The target was glutamyl-tRNA amidotransferase from Actinomycetota.

Target sequence: MSQTDGTLKERLAADLRSSMLARDKVRLGAVRMLTASVKNREVELRHPLSDEEFVEVATREVKRRREAIEAYEKAGREDRAELEREEQRILEAYVPPGLTDDEVAALIEEAIAATGATGPGEVGKVMSSVMSKAKGRADGRQVQAAVRARLGG

Starting binder sequence: SRRDLIREFARDVGFDYRRIAFLYEIDGRRRVDRGEDPDEVRRRNRRNLRLNGLFLLRDLIDYARSL

Modelled complex:
């Protein structure tokens, strides 16, 4: 991450400008809100963000969209959920790629082998092992569902 | 026209502000559910929402000046 061609803040600034010039409303909305959140975090920390700190902010913004999608789906507001999905995809360009399904499955098998887990009462210790190794690159709800499925729960 | 462009941008800013408020409300409920202090979550989210509003206003002013 820190070895990219330019800083993530520089990329965000360029994307904000291009979105404004293109009048791409959805992209502009997403990029503008991320820009504001980055500036808010810099105020809190009293220094410009490193790429690592930027990624933490962007990751939180992605999570906020995911939580909004869940709320809109539960309320039957699919039109609003789709807008948030579009913004989530745009913001995901600023965070490390998540683990693939195959990578998550491999971590689950490794965790089961390491913990000796055999049944659904042991989901918690498998989850602890998987999430420790995933280092924020996997969705805990999706991993938990996969672990429960594997252990019969 | 210039006025129409500014009006459209201002409407987008207002829409974005309300969406940010909603996102903070959902996130705040999730944080309280996980055990964070509700008053601290509310104060932090209110402060962050206010700061986001100020940055959005600055974006509108900068946009208007660019025209």
């Amino acid at each position: 991450m820190s070895q990219t061609d330019g800083t993530l803040k520089e990329r965000l600034a360029a994307d904000l400008r291009s979105s404004m010039l293109a009048r791409d409303k959805v992209r502009l909305g997403a990029v503008r809100m991320l820009t504001a959140s980055v500036k808010n975090r810099e105020v809190e920390l009293r220094h410009p963000l490193s790429d690592e700190e930027f990624v933490e902010v962007a990751t939180r913004e992605v999570k906020r969209r995911r939580e909004a999608i869940e709320a809109y789906e539960k309320a039957g507001r699919e039109d609003r959920a789709e807008l948030e999905r579009e913004e989530q995809r745009i913001l995901e360009a600023y965070v490390p790629p998540g683990l693939t399904d195959d990578e998550v499955a491999a971590l689950i098998e490794e965790a089961i082998a390491a913990t000796g887990a055999t049944g659904p009462g042991e989901v918690g210790k498998v989850m602890s092992s998987v999430m420790s190794k995933a280092k924020g690159r996997a969705d805990g709800r999706q991993v938990q569902a996969a672990v429960r499925a594997r252990l019969g729960g | 026209s210039r006025r129409d462009l500014i009006r459209e941008f201002a409407r987008d800013v207002g829409f974005d502000y309300r969406r940010i408020a909603f996102l903070y409300e959902i996130d705040g409920r999730r944080r309280v559910d996980r055990g964070e202090d509700p008053d601290e979550v509310r104060r932090r989210n209110r402060r962050n929402l206010r700061l986001n509003g100020l940055f959005l206003l600055r974006d509108l002013i900068d946009y208007a000046r660019s025209l």

All structures and outcomes described here were predicted by a structural model, and none was verified by experiment.

## Design 1: Asn52 to glutamate

The first design put glutamate in place of Asn52, which sat on the binder's second helix and rested against the target's Ala36. It was predicted to bind far better than the starting binder and became the template, the best design so far and the base for further mutations. Glu52 kept the Ala36 contact, reached the target's Ser37 and Asn40, and hydrogen bonded to the latter. Its extra reach probably helped, although contacts along the binder's first helix also shifted.

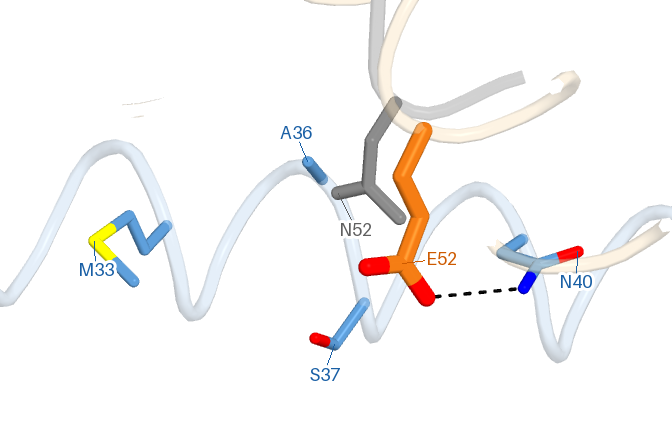
Glutamate (orange) in place of Asn52 (gray), with target residues Met33, Ala36, Ser37 and Asn40 in blue. Here and below, any dashes link polar atoms that lie close in one sampled model; only those that persist from model to model count as bonds in the text.

## Design 2: Asn48 to glutamine

One turn away, glutamine was tried in place of Asn48, another hydrogen bond partner of the target's Asn40. This design was predicted to bind far worse than the template and was dropped. Gln48 still bonded to Asn40 and added a hydrogen bond to the target's Glu44, so its contacts did not explain the loss.

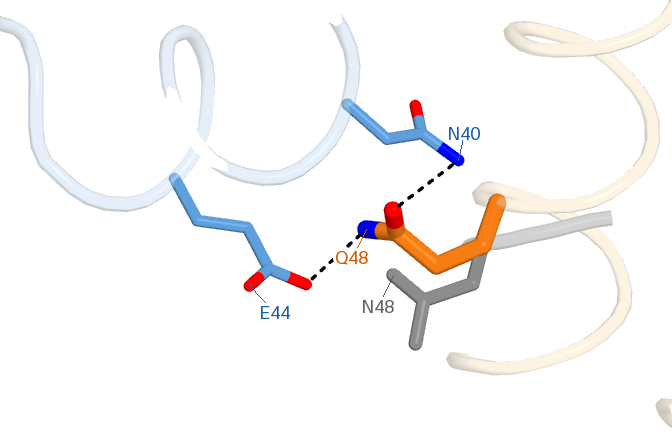
Glutamine in place of Asn48, beside the target's Asn40 and Glu44.

## Design 3: Leu51 to histidine

Histidine went in place of Leu51, a second-helix residue lying against the target's Asn40. Predicted binding stayed about the same, and the template kept leucine. His51 preserved the contact and added a hydrogen bond to Asn40, which may have only repaid the cost of taking a polar group out of water.

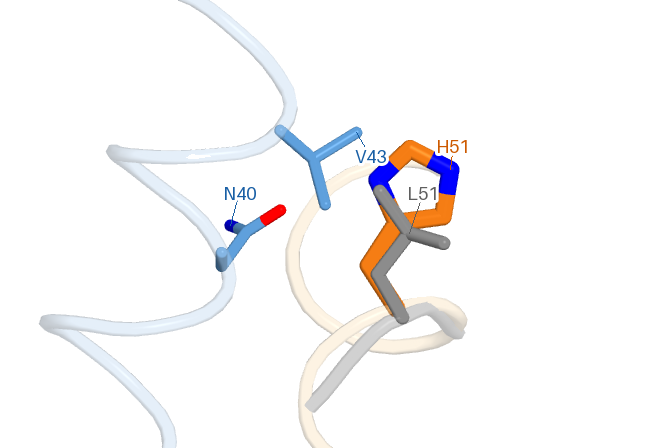
Histidine in place of Leu51, with the target's Asn40 and Val43.

## Design 4: Asn48 to histidine

This design had histidine in place of Asn48, whose amide hydrogen bonded to the target's Asn40. It was predicted to bind worse, so asparagine stayed. His48 lay against Asn40, with a hydrogen bond involving the backbone, and also bonded to the target's Glu44. As with glutamine, reaching Glu44 brought no net benefit, suggesting that the compact asparagine suited the local geometry better.

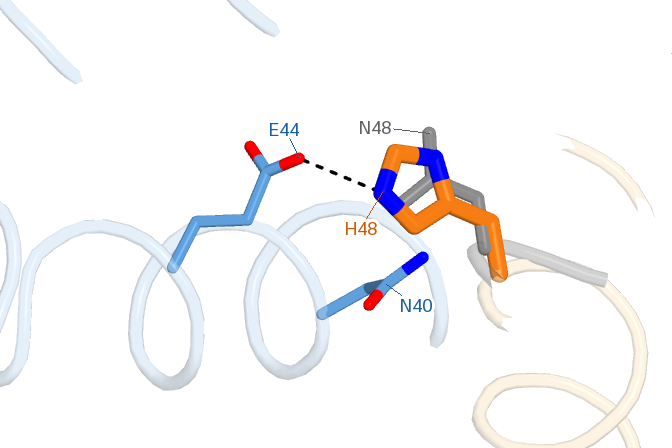
Histidine in place of Asn48, near the target's Asn40 and Glu44.

## Design 5: Ile20 to alanine

On the binder's first helix, alanine was placed where Ile20 had packed against the target's Met33. The result was predicted to bind worse and was set aside. Ala20 only grazed the target's Met33 and Arg64, and the binder's neighboring Arg19 lost contact with the target's Leu83. A methyl group was probably too small to cover the hydrophobic methionine.

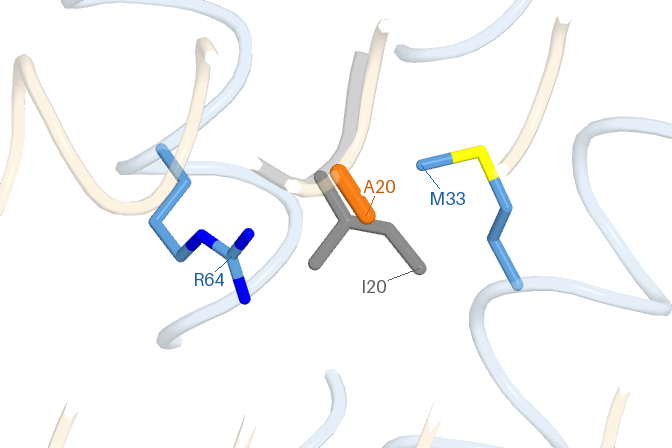
Alanine in place of Ile20, with the target's Met33 and Arg64.

## Design 6: Arg19 to tyrosine

Next came tyrosine in place of Arg19 on the first helix. The arginine had formed salt bridges with the target's Glu84 and Glu87 and touched its Met33 and Leu83, while lying near the like charge of its Arg65. With tyrosine, the binder was predicted to bind far worse, and the template was unchanged. The model could not place this variant reliably, leaving its contacts unknown. Loss of the charge that paired with the glutamates was the likely cause.

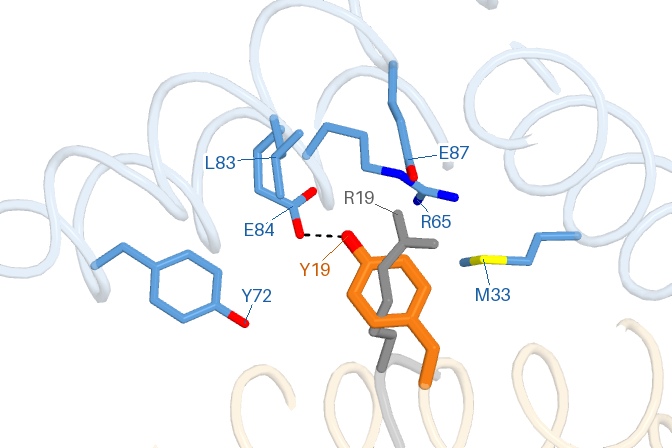
Tyrosine in place of Arg19, among the target's Met33, Arg65, Tyr72, Leu83, Glu84 and Glu87.

## Design 7: Arg19 to isoleucine

Isoleucine in place of Arg19 brought a branched hydrocarbon to the same site, where arginine had met both hydrophobic and acidic target residues. The design was predicted to bind far worse than the template and was discarded. Again no dependable binding arrangement emerged. Together, these mutations suggested that neither aromatic nor aliphatic bulk could stand in for the salt bridges.

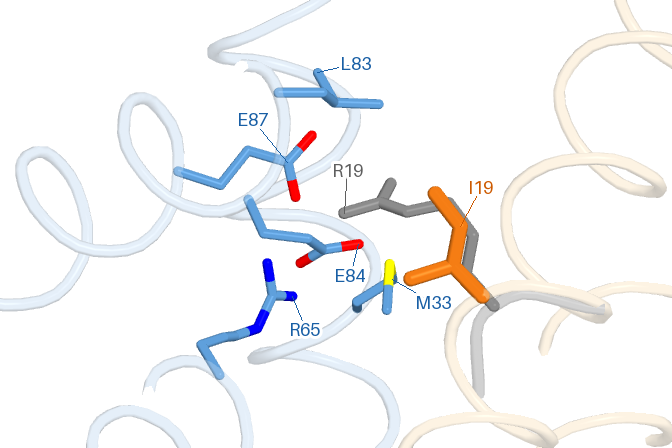
Isoleucine in place of Arg19, overlaid on the template's pose, with the target's Met33, Arg65, Leu83, Glu84 and Glu87.

## Design 8: Leu51 to alanine

Alanine in place of Leu51 shortened a side chain that leaned on the target's Asn40. This version was predicted to bind about as well as the template, which was retained. Ala51 hardly reached Asn40. Since both histidine and alanine were tolerated, the leucine's contact probably contributed little.

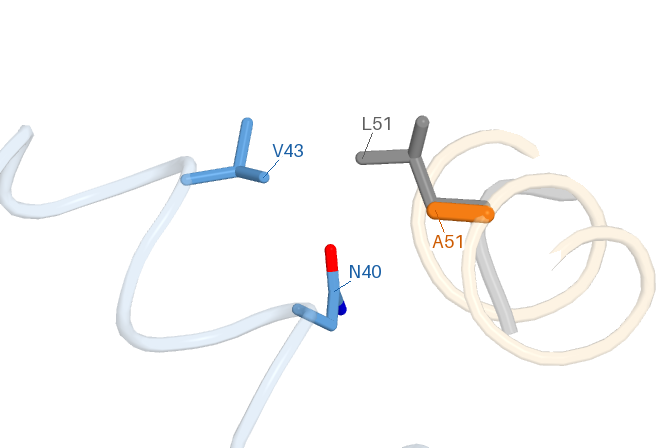
Alanine in place of Leu51, beside the target's Asn40 and Val43.

## Design 9: Phe55 to tyrosine

Tyrosine was introduced in place of Phe55, whose ring extended from the second helix across the target's Ala36, Lys39, Asn40 and Val43. The mutant was predicted to bind far worse and was not carried forward. Tyr55 lost the Val43 contact, and the binder's Glu52 lost its hydrogen bond to the target's Asn40. Accommodating the hydroxyl may have displaced the ring and disturbed its neighbors.

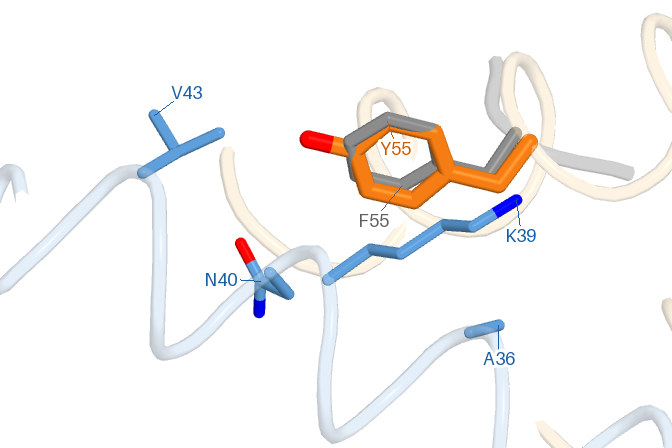
Tyrosine in place of Phe55, with the target's Ala36, Lys39, Asn40 and Val43.

## Design 10: Arg58 to glutamate

Glutamate in place of Arg58 reversed the charge of a second-helix residue that had no consistent contact with the target. This design was predicted to bind better and became the template, now carrying Glu52 and Glu58. The new glutamate formed a salt bridge with the target's Lys39. The gain likely came from giving that lysine an oppositely charged partner.

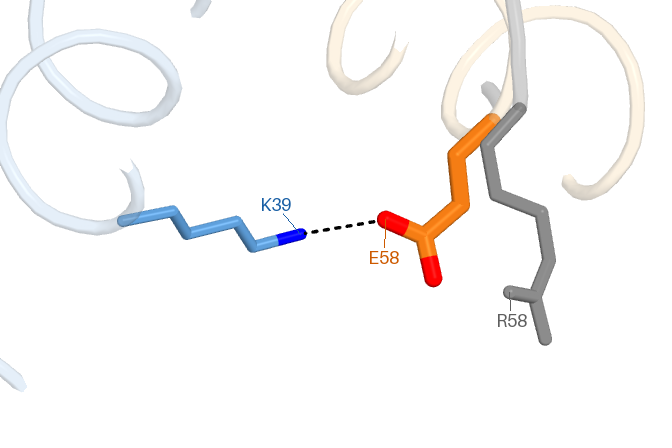
Glutamate in place of Arg58, with the target's Lys39.

## Design 11: Ile26 to arginine

Arginine was tested in place of Ile26, a first-helix residue resting on the target's Glu67 and Ala68. Compared with the new template, it was predicted to bind far worse, so isoleucine remained. The modelled complex was too uncertain to show new contacts. Despite the nearby glutamate, a long charged side chain may have fitted poorly where a compact hydrophobic one had packed.

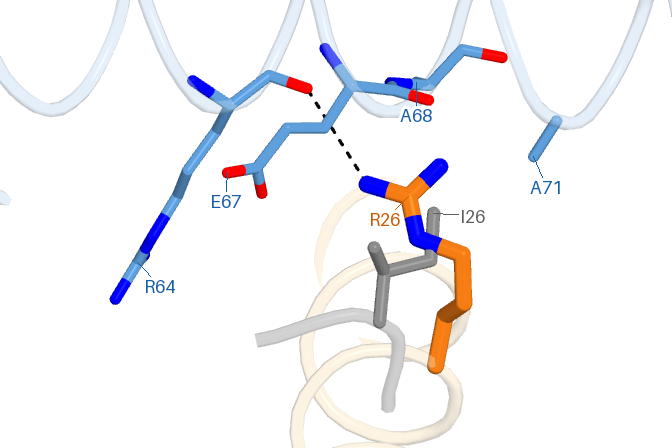
Arginine in place of Ile26, near the target's Arg64, Glu67, Ala68 and Ala71.

## Design 12: Glu52 to leucine

This design used leucine in place of Glu52, which touched the target's Ala36 and hydrogen bonded to its Asn40. It was predicted to bind far worse, and glutamate was kept. Leu52 merely brushed Ala36, and first-helix contacts rearranged, with the binder's Tyr24 now bonding to Asn40. Alongside the result for asparagine, this suggested that the position needed both length and a polar, perhaps acidic, tip.

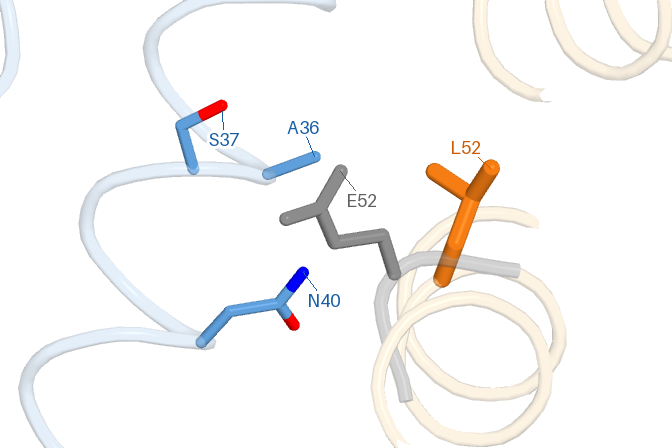
Leucine in place of Glu52, with the target's Ala36, Ser37 and Asn40.

## Design 13: Phe55 to isoleucine

Isoleucine went in place of Phe55, which in this template covered the target's Ala36, Lys39 and Val43. Predicted binding was far worse, and the mutation was dropped. Ile55 touched Ala36, Lys39 and Asn40 but missed Val43, and the salt bridge from the binder's Glu58 to Lys39 disappeared. Both replacements at this position lost Val43 and a nearby polar interaction, so phenylalanine's shape probably helped seat the second helix.

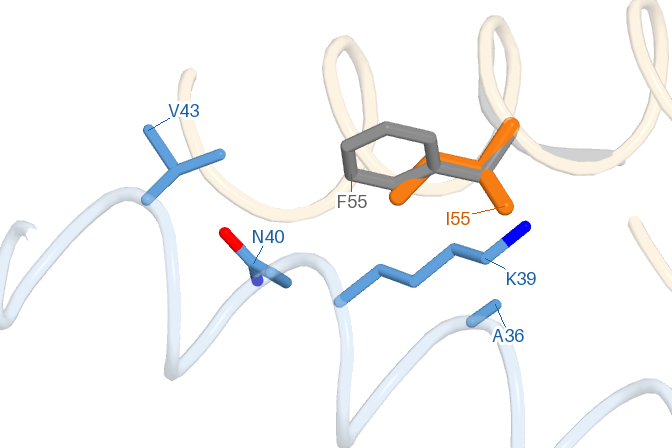
Isoleucine in place of Phe55, beside the target's Ala36, Lys39, Asn40 and Val43.

## Design 14: Leu23 to threonine

Threonine in place of Leu23 altered a first-helix residue that lay along the target's Arg64 and Arg65. The design was predicted to bind far worse, leaving the template as it was. Thr23 reached only Arg64, and the binder's Asn48 lost its hydrogen bond to the target's Asn40. Threonine was probably too short to fill the space beside the arginines.

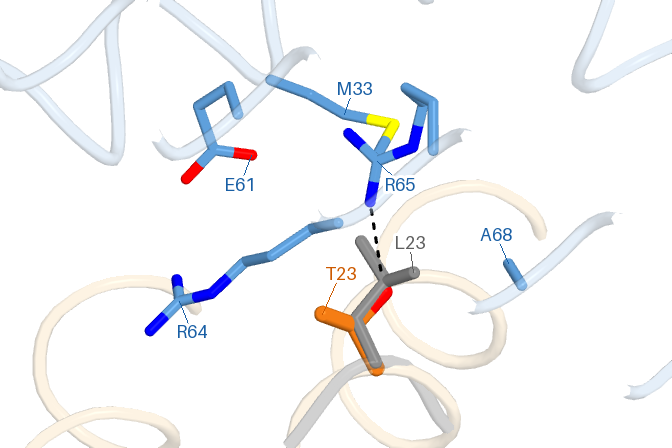
Threonine in place of Leu23, with the target's Met33, Glu61, Arg64, Arg65 and Ala68.

## Design 15: Leu23 to tyrosine

Tyrosine in place of Leu23 changed the same contact with the target's Arg64 and Arg65. This binder was predicted to bind better, and Tyr23 joined Glu52 and Glu58 in the template. The tyrosine kept both arginine contacts, extended to the target's Met33, Ala68 and Glu84, and hydrogen bonded to Arg65 and Glu84. Arg64 also gained a hydrogen bond from the binder's Tyr24 and a salt bridge from its Glu52, though the binder's Arg30 lost a salt bridge to the target's Glu70. A ring bearing a polar group likely suited this partly hydrophobic, partly charged site.

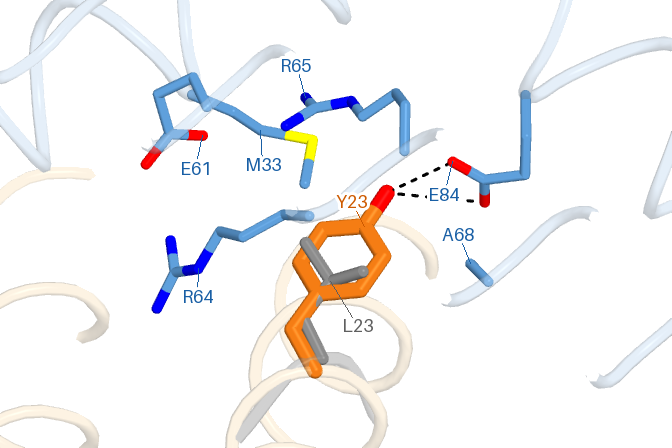
Tyrosine in place of Leu23, among the target's Met33, Glu61, Arg64, Arg65, Ala68 and Glu84.

## Design 16: Tyr23 to histidine

Histidine was tried in place of Tyr23, which touched the target's Met33, Arg64 and Ala68 and hydrogen bonded to its Arg65 and Glu84. The two designs were predicted to bind about equally well, and the template kept tyrosine. His23 packed only against the arginines but retained the bond to Glu84, while the binder's Arg30 regained its salt bridge to the target's Glu70. A ring able to bond to Glu84 may therefore have mattered more than tyrosine's full size.

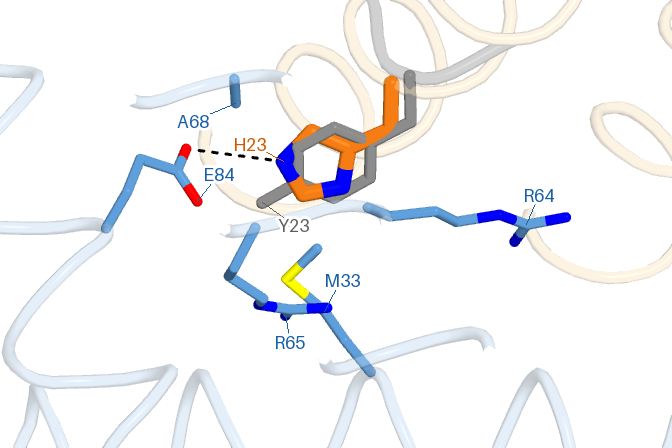
Histidine in place of Tyr23, with the target's Met33, Arg64, Arg65, Ala68 and Glu84.

## What the predictions favored

The best design overall had tyrosine in place of Leu23, glutamate in place of Asn52 and glutamate in place of Arg58. It was predicted to bind far better than the starting binder, and its interface was modelled with confidence.

Final binder sequence: SRRDLIREFARDVGFDYRRIAFYYEIDGRRRVDRGEDPDEVRRRNRRNLRLEGLFLLEDLIDYARSL

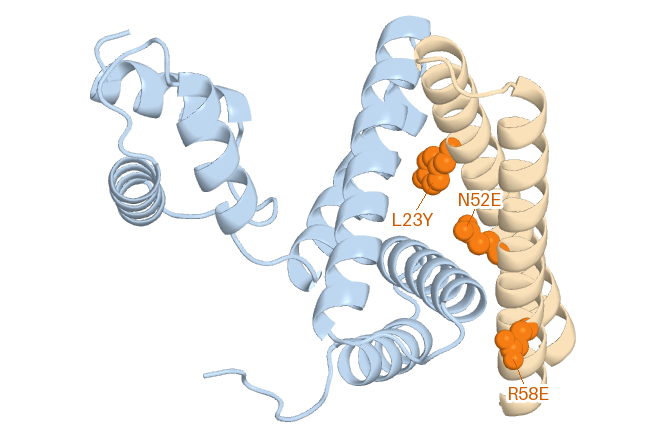
The whole final complex, with the target in pale blue, the binder in pale orange and the side chains that differ from the start as orange spheres.

On the binder's first helix, the predictions favored arginine at position 19 to pair with the target's Glu84 and Glu87, and a polar ring, tyrosine or histidine, at 23 to lie along its Arg64 and Arg65 and bond to Glu84. Hydrophobic isoleucines were preferred at 20, against the target's Met33, and at 26, against its Glu67 and Ala68, although each was compared with only one alternative.

On the second helix, they favored asparagine at 48 and glutamate at 52 as partners for the target's Asn40, phenylalanine at 55 across the surface from Ala36 to Val43, and glutamate at 58 opposite Lys39. Binder position 51 tolerated both replacements tried.

The binder changes to avoid, on these predictions, were removing the charge at 19, shrinking 20 to alanine or 23 to threonine, putting arginine at 26, enlarging 48, making 52 hydrophobic, and exchanging the phenylalanine at 55, even for a residue as similar as tyrosine.